# Shaping a helical minibinder against a cyclophilin-like domain

An arginine on one of the target's loops stood out at this site: the starting binder met it with backbone hydrogen bonds, acidic side chains and a leucine. The target was a cyclophilin TM1367-like domain-containing protein from Thermofilum sp., and the binder had 88 residues. All structures and binding effects described here were inferred by computation, not observed in experiments.

Target sequence: MVSDFSMMKKFSATSNYRLKIKTPLGSLTVVLKGSWAPRNVRLILEKTPFTARGFKSTPDIYQMIVGFDLPRETIYRNAKQGDFLALPTLKAYGIVLNDVHLRYPAVLMGRIESPIQEVKRIIAHGAKVMFEVEPNA

Starting binder: MSDRDEILRLLQENSGRLPPRARRALDRLVASGFRIDDDEELERTIEDLSDADPEFAAHAIGFALNIVEHGEDDARDHLAGLRAIFER

Here is the predicted structure of the unmutated complex.
Amino acid sequence: MVSDFSMMKKFSATSNYRLKIKTPLGSLTVVLKGSWAPRNVRLILEKTPFTARGFKSTPDIYQMIVGFDLPRETIYRNAKQGDFLALPTLKAYGIVLNDVHLRYPAVLMGRIESPIQEVKRIIAHGAKVMFEVEPNA
Amino acid sequence: MSDRDEILRLLQENSGRLPPRARRALDRLVASGFRIDDDEELERTIEDLSDADPEFAAHAIGFALNIVEHGEDDARDHLAGLRAIFER
Repeated sequence: MVSDFSMMKKFSATSNYRLKIKTPLGSLTVVLKGSWAPRNVRLILEKTPFTARGFKSTPDIYQMIVGFDLPRETIYRNAKQGDFLALPTLKAYGIVLNDVHLRYPAVLMGRIESPIQEVKRIIAHGAKVMFEVEPNA
Repeated sequence: MSDRDEILRLLQENSGRLPPRARRALDRLVASGFRIDDDEELERTIEDLSDADPEFAAHAIGFALNIVEHGEDDARDHLAGLRAIFER
């Protein structure tokens, strides 16, 4: 009996997924759009749960550095507040806090569902953050 | 000494600890005055630094883009991060 069959249908490129990101100060929710970034959404789902280290390296993007490579796919540079990005050149995921044009390629993976003011309140420079997929109830 | 001057000192004093490709990328960044106008060169520089140490790259590139290019005054987070990296 193959014990992995229940997991074989985990990712669908036409589906949306809910991701929770926990910080020491609270949690926020992201809606991941499989059709926007199928390679990156598949990867983040396969990797969860994992931790990353968050950095406020710019006022515009909260970067969450991971220990694995992120795939490149459709390039996106004109980031909008509330976007959730993969940043392959930085080996990080990003939450866009303010509209910004990026001088490096990004991948648009989804949108922050939580209010942006709450997000700004609970992120911190140097924080360890936990990524996990929320079950759909 | 300003936080910017301290960052420059830390980068110059510790560049020899980096792997050769990352050291060359940091040397190019320093030689440019932390102002890389060409986007393709910036992307290569980010990749070369990130392949060696993603946290180091975040602070070095953050310093270049936020402090030097955009004129942000507060470099405290970058300084603290770079100190932690070079002291571990």

Each mutant was compared with the parent sequence, meaning the best design up to that point.

## A58L

The binder's Ala58, in helix 4, only grazed the target's Ser57, Gln63 and Ile65. A58L was expected to strengthen the complex, and it was carried forward. Leucine settled against the target's Phe55, Gln63 and Ile65, probably filling a partly hydrophobic space that a methyl group could not. Elsewhere, the binder's Glu43 switched its salt bridge from the target's Arg77 to Arg72.

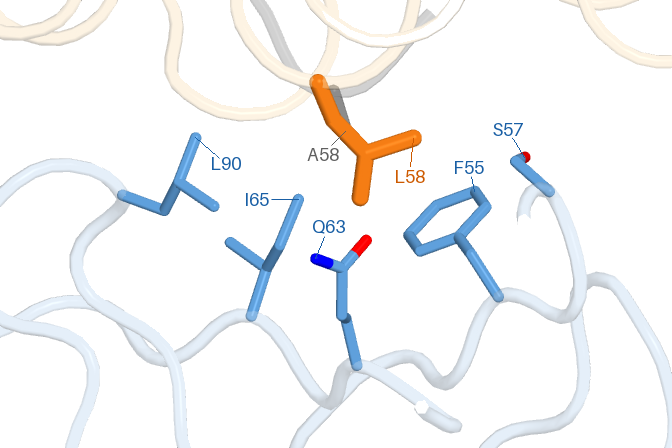
A58L near the target's Phe55, Gln63 and Ile65, with the old side chain gray, the new one orange and target residues blue. In every panel, a dashed line is a polar contact in that particular model; the text counts only contacts that most of the models share.

## D77P/A84E

In the binder's helix 5, Asp77 rested against the target's His125, while Ala84 had no lasting contact. With D77P/A84E, the binder appeared to bind more tightly in the model, and both replacements were kept. Proline stayed against His125, and glutamate just reached the target's Arg53. A stiffer backbone or a favorable charge may have helped, but neither replacement was tested alone.

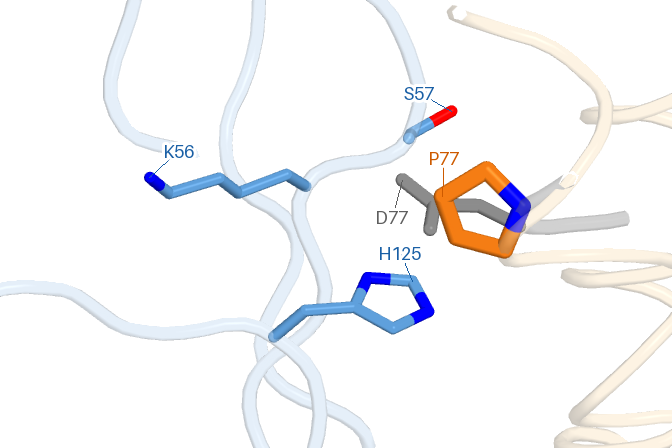
D77P beside the target's Lys56, Ser57 and His125.

## L42F

The binder's Leu42, in helix 3, lay against the target's Arg103, the loop arginine. The computed call on L42F was much worse, so leucine stayed. The complex could not be modelled reliably, which left no contacts to explain the loss.

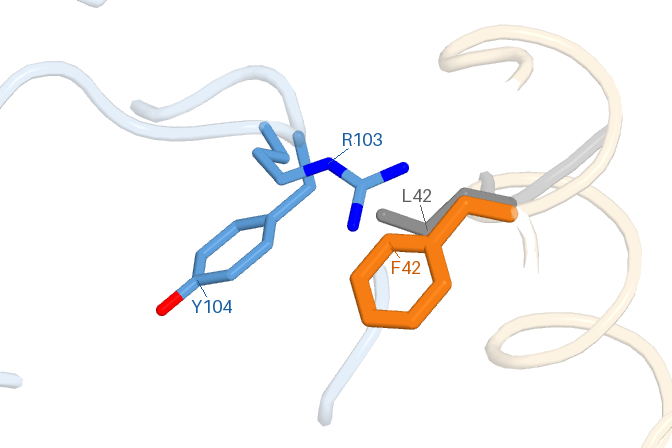
L42F near the target's Arg103 and Tyr104.

## L8V

Leu8, in the binder's helix 1, made no persistent contact with the target. The L8V mutation severely compromised predicted affinity and was dropped. No dependable binding arrangement emerged. Valine is shorter and less suited to helices, so it may have disturbed the binder's own fold.

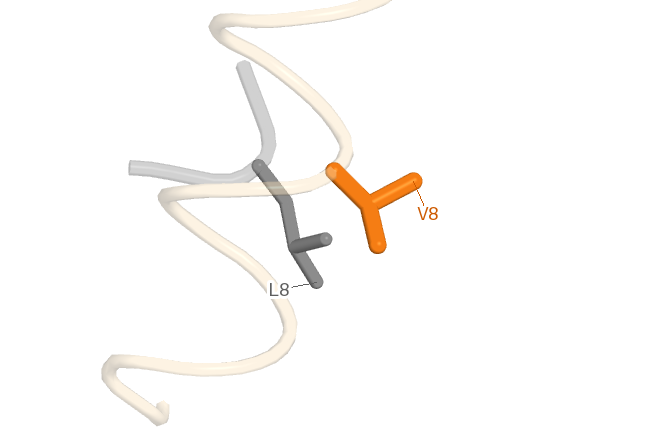
L8V, with no target residue close enough to be drawn.

## S50A

The binder's Ser50, in helix 3, hydrogen-bonded to the backbone of the target's Thr89. Swapping in S50A gave a much weaker predicted binder, and serine was retained. Alanine only brushed Thr89, and the binder's Asp51 and Glu55 lost touch with the target's Lys91 and Ile65, respectively. In this parent sequence, the hydrogen bond seemed to have been given up with nothing in return.

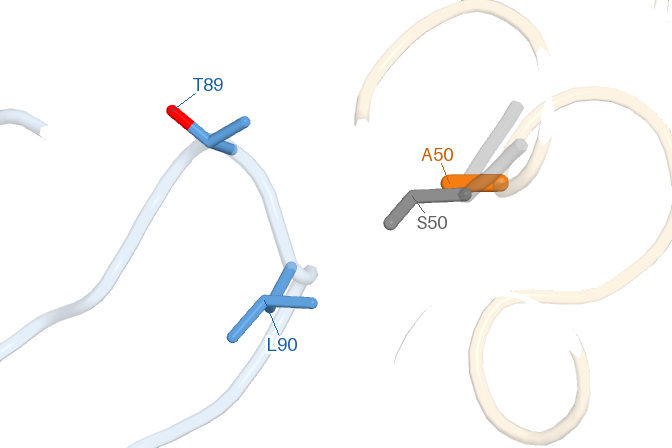
S50A beside the target's Thr89 and Leu90.

## N66R

Asn66, in the binder's helix 4, hydrogen-bonded to the target's Ser57 backbone and leaned on its Thr58. N66R was expected to weaken the complex greatly and was discarded. Arginine contacted the target's Thr58 and Pro59 and formed a salt bridge with its Asp60. However, the backbone hydrogen bond vanished, and the binder's His70 and Asp74 left that proline. New salt bridges, here and elsewhere, apparently could not make up for the close fit of a short amide.

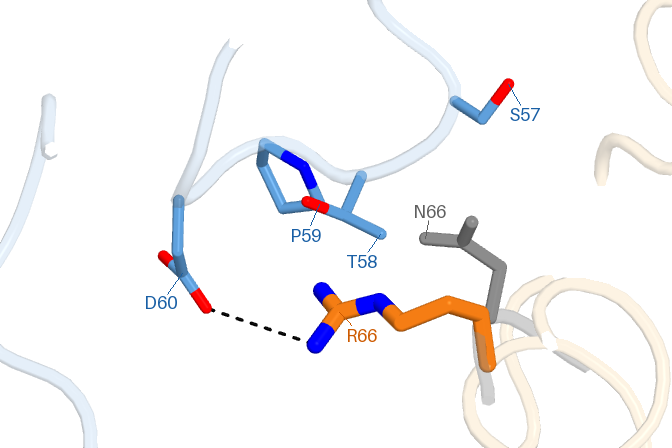
N66R alongside the target's Ser57, Thr58, Pro59 and Asp60.

## H59R

The binder's His59, also in helix 4, sat against the target's Phe55. With H59R, the binder appeared to bind far less tightly in the prediction, so histidine remained. The mutant's placement was too uncertain to interpret, though a flexible, charged chain may be a poor substitute for a ring beside phenylalanine.

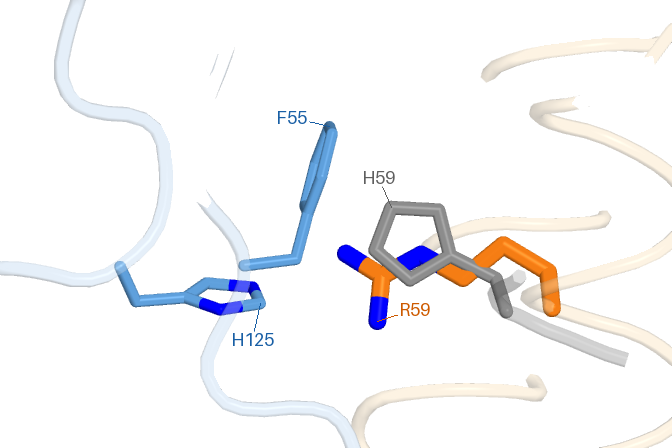
H59R near the target's Phe55 and His125.

## E40D/L42F

In the binder's helix 3, Glu40 had no regular target partner, and Leu42 touched the target's Arg103. The computed verdict on E40D/L42F was much worse, and neither was kept. Phenylalanine still contacted Arg103 and aspartate stayed clear of the target, while the binder's Asp51 lost its salt bridge to the target's Lys91. These small shifts hardly explained the drop, although L42F alone had also fared badly.

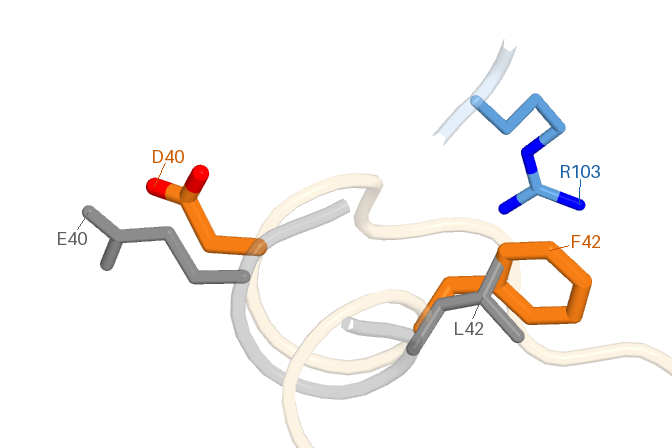
E40D/L42F, with the target's Arg103.

## E13A/R35D/I46A

The binder's Glu13, in helix 1, and Arg35, in a loop, made no sustained target contacts, whereas its Ile46, in helix 3, nestled against the target's Thr89, Leu90 and Tyr104. The E13A/R35D/I46A mutation boosted predicted affinity, and this became the parent sequence. Ala46 only skimmed Thr89 and Leu90, and the other two positions remained out of contact, so the contacts did not account for the gain. Less crowding or better charge matching with an arginine-rich surface was possible, but no single replacement could be credited.

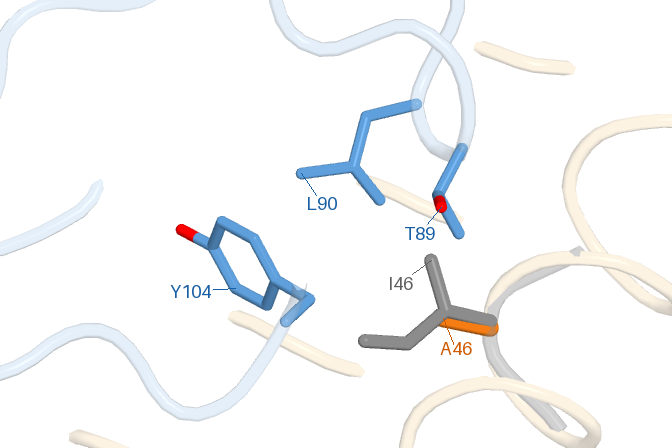
I46A beside the target's Thr89, Leu90 and Tyr104.

## D39E

Asp39, in the binder's helix 3, formed a salt bridge with the target's Arg103. Swapping in D39E left a far weaker binder by prediction, and it was set aside. Glutamate instead paired with the target's Arg77 and hydrogen-bonded to its His101. The charge was unchanged, so the extra methylene probably carried the side chain away from Arg103.

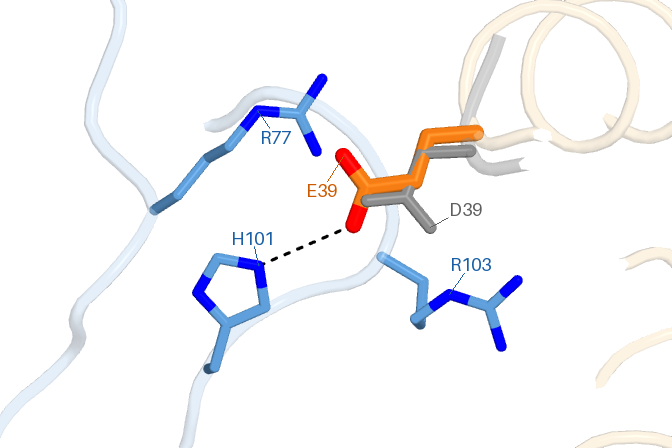
D39E among the target's Arg77, His101 and Arg103.

## A46V/E47A/E55T

The binder's Ala46 lightly touched the target's Thr89 and Leu90, and its Glu47 paired with the target's Arg72. In helix 4, the binder's Glu55 formed a salt bridge with the target's Arg53 while lying across its Phe55 and Ile65. A46V/E47A/E55T was expected to weaken the complex sharply and was not adopted. No trustworthy model of the complex resulted. Removing acids that faced arginines was a plausible cause, but the replacements could not be judged separately.

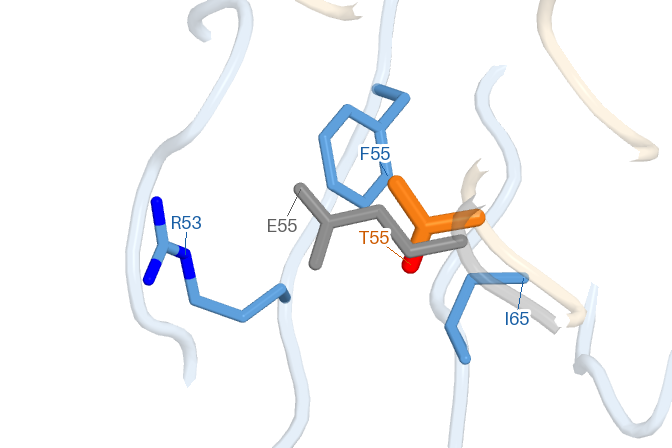
E55T near the target's Arg53, Phe55 and Ile65.

## E55L

This mutant changed only the binder's Glu55, the partner of the target's Arg53, Phe55 and Ile65. With E55L, modelled binding was much less tight, so glutamate stayed. Leucine kept the hydrophobic contacts but could not form the salt bridge. The position therefore seemed to need both a carbon chain and an acidic tip.

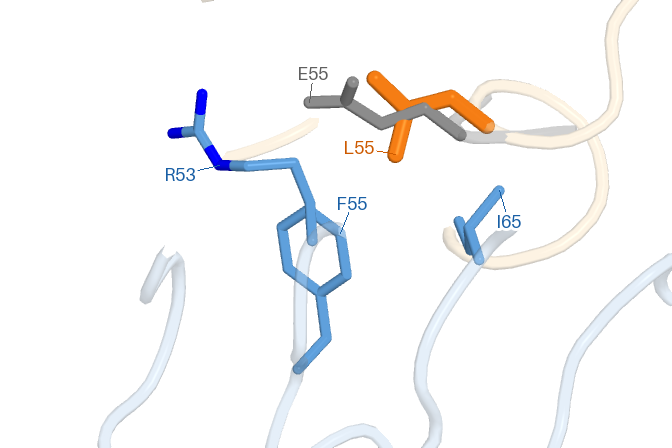
E55L beside the target's Arg53, Phe55 and Ile65.

## E43D

The binder's Glu43, in helix 3, reached the target's Arg72 for a salt bridge and touched its Pro105. The computed call on E43D was far worse, and it was rejected. Aspartate hydrogen-bonded to the target's Thr89 and contacted its Tyr104 and Pro105, but lost Arg72. It was probably too short to span that gap.

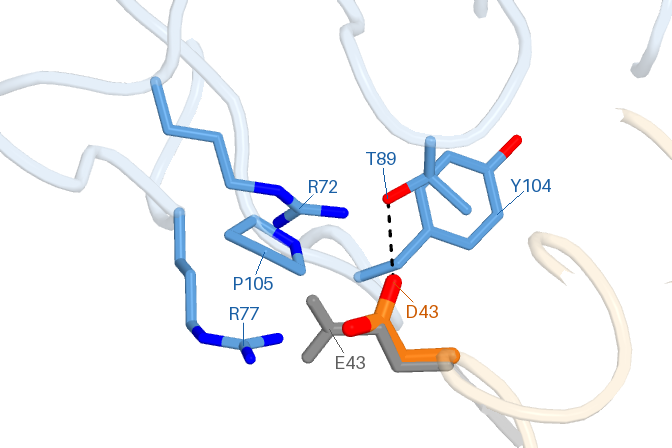
E43D amid the target's Arg72, Thr89, Tyr104 and Pro105.

## D39N/L58Y

The binder's Asp39 paired with the target's Arg103, and its Leu58 fitted against the target's Phe55, Gln63 and Ile65. The D39N/L58Y mutation badly compromised predicted affinity, leaving the parent sequence in place. The binder could not be positioned with any certainty. Tyrosine may have overfilled the space that suited leucine, although this mutant could not separate the two effects.

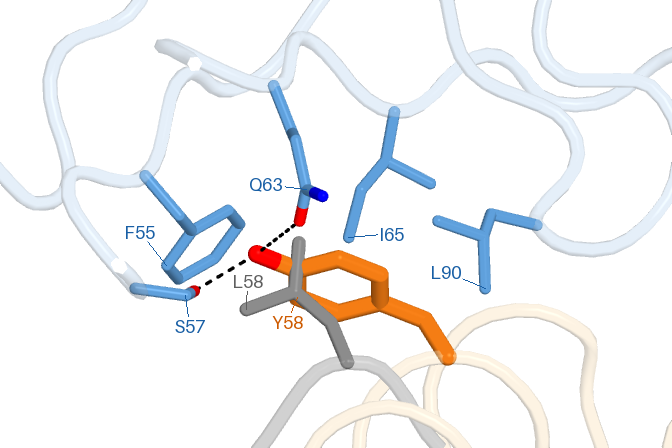
L58Y near the target's Phe55, Gln63 and Ile65.

## L42Y

The binder's Leu42 still rested on the target's Arg103. Swapping in L42Y gave predicted binding much like that of the parent sequence, and it was not kept. Tyrosine maintained the contact, so a ring was not ruled out here. Its hydroxyl or the intervening E13A/R35D/I46A replacements might explain the contrast with phenylalanine.

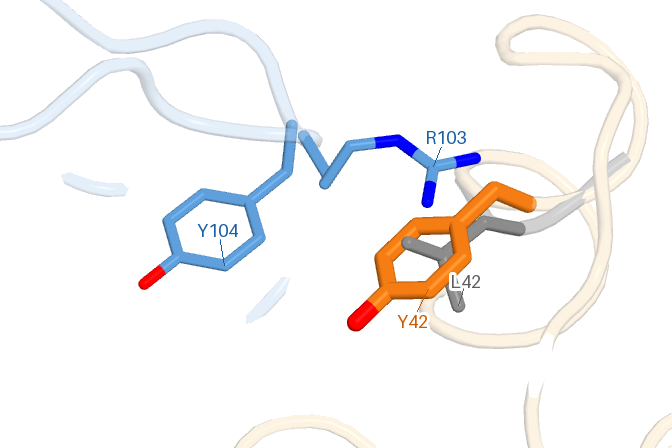
L42Y near the target's Arg103 and Tyr104.

## S50A with E13A/R35D/I46A present

The binder's Ser50 still hydrogen-bonded to the target's Thr89 backbone. In this parent sequence, S50A was expected to strengthen the complex, and it was carried forward. Alanine now lay against the target's Leu90, and the binder's Glu43 gained contact with the target's Tyr104, although the binder's Asp51 again lost the target's Lys91. Ala46, one helical turn away, may have let the helix settle differently than isoleucine had. The same replacement thus had opposite predicted effects in two backgrounds.

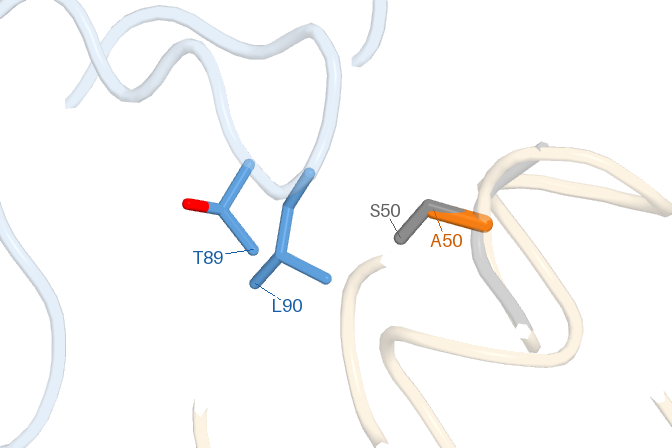
S50A beside the target's Thr89 and Leu90.

## D39N

The binder's Asp39 lay against the target's Arg103 and formed a salt bridge with it. With D39N, the binder appeared to bind about as tightly in the model, and aspartate was retained. Asparagine stayed against Arg103, hydrogen-bonding to it instead. Taken with D39E, this suggested that length mattered more than charge here, and pointed to tyrosine as the likelier problem in D39N/L58Y.

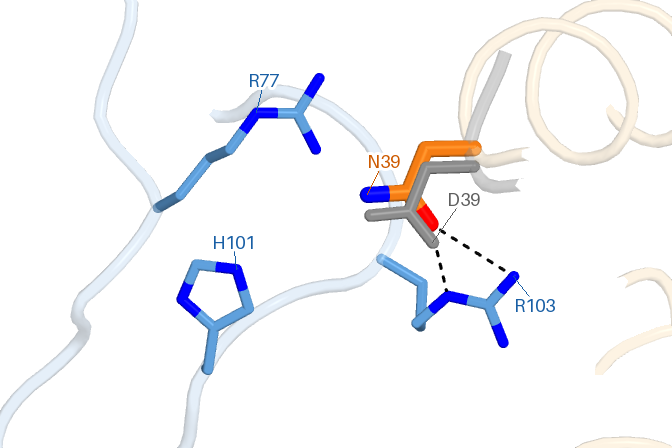
D39N near the target's Arg77, His101 and Arg103.

## H59N

The binder's His59 remained against the target's Phe55. The computed verdict on H59N was much worse, so it was dropped. As with arginine, no reliable complex emerged. Both results were consistent with a preference for a ring beside Phe55.

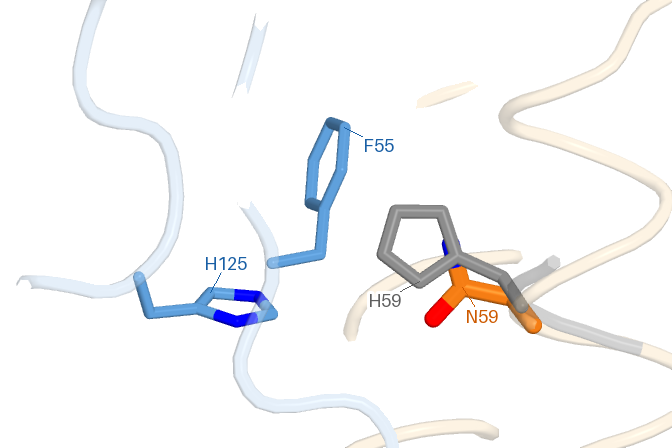
H59N near the target's Phe55 and His125.

## D38N

Asp38, in a binder loop, made only glancing contact with the target's Arg103. The D38N mutation left predicted affinity about the same and was not adopted. Asparagine was just as peripheral, suggesting that this charge contributed little. The binder's Asp51 regained its salt bridge to the target's Lys91, without evident benefit.

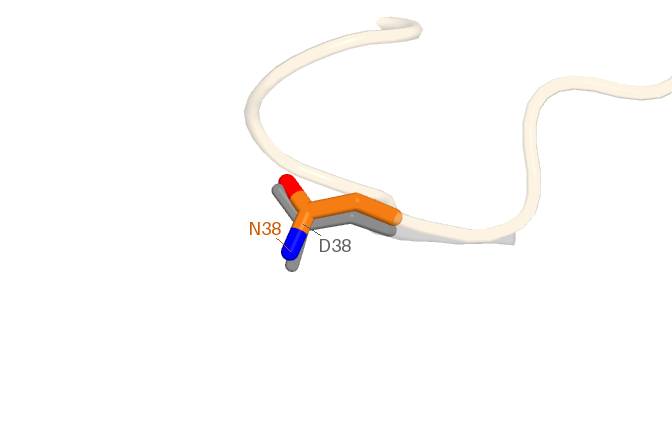
D38N, with no target residue near enough to be drawn.

## What the target wanted

The best design carried E13A/R35D/I46A/S50A/A58L/D77P/A84E. It was predicted to bind far better than the starting binder, and its interface was modelled with confidence.

Final binder: MSDRDEILRLLQANSGRLPPRARRALDRLVASGFDIDDDEELERTAEDLADADPEFALHAIGFALNIVEHGEDDARPHLAGLREIFER

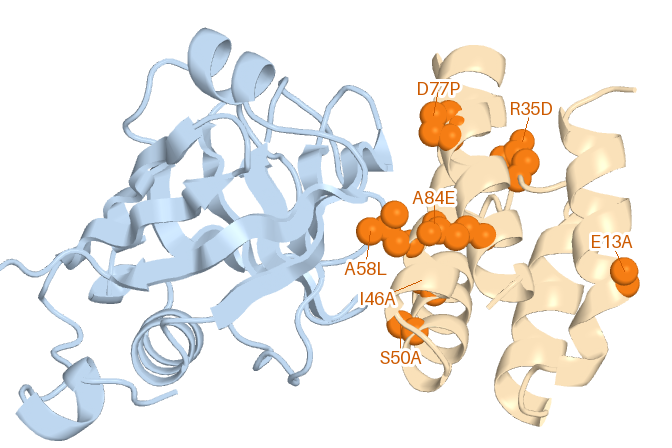
The final complex, with the target pale blue, the binder pale orange and side chains that differ from the start shown as orange spheres.

Around the target's Arg103, the predictions favored backbone hydrogen bonds from the binder's Ile36 and Asp37, a short aspartate or asparagine at binder position 39, and leucine or tyrosine at 42. The target's Arg72 and Arg53 were best met by glutamates at binder positions 43 and 55, with the binder's Glu47 also reaching Arg72.

At the target's Phe55 and Ile65 patch, the models preferred leucine at binder position 58 and histidine at 59. They also favored the binder's Asn66 for the target's Ser57 backbone. Alanine at binder position 50 suited the target's Leu90, but only once E13A/R35D/I46A was present.

The predictions argued against lengthening the binder's Asp39, shortening its Glu43, removing its Glu55 charge, or placing phenylalanine at 42, arginine at 66, or arginine or asparagine at 59. They also disfavored valine at position 8, away from the interface. Side chains of the right reach generally fared better than ones that simply offered new contacts.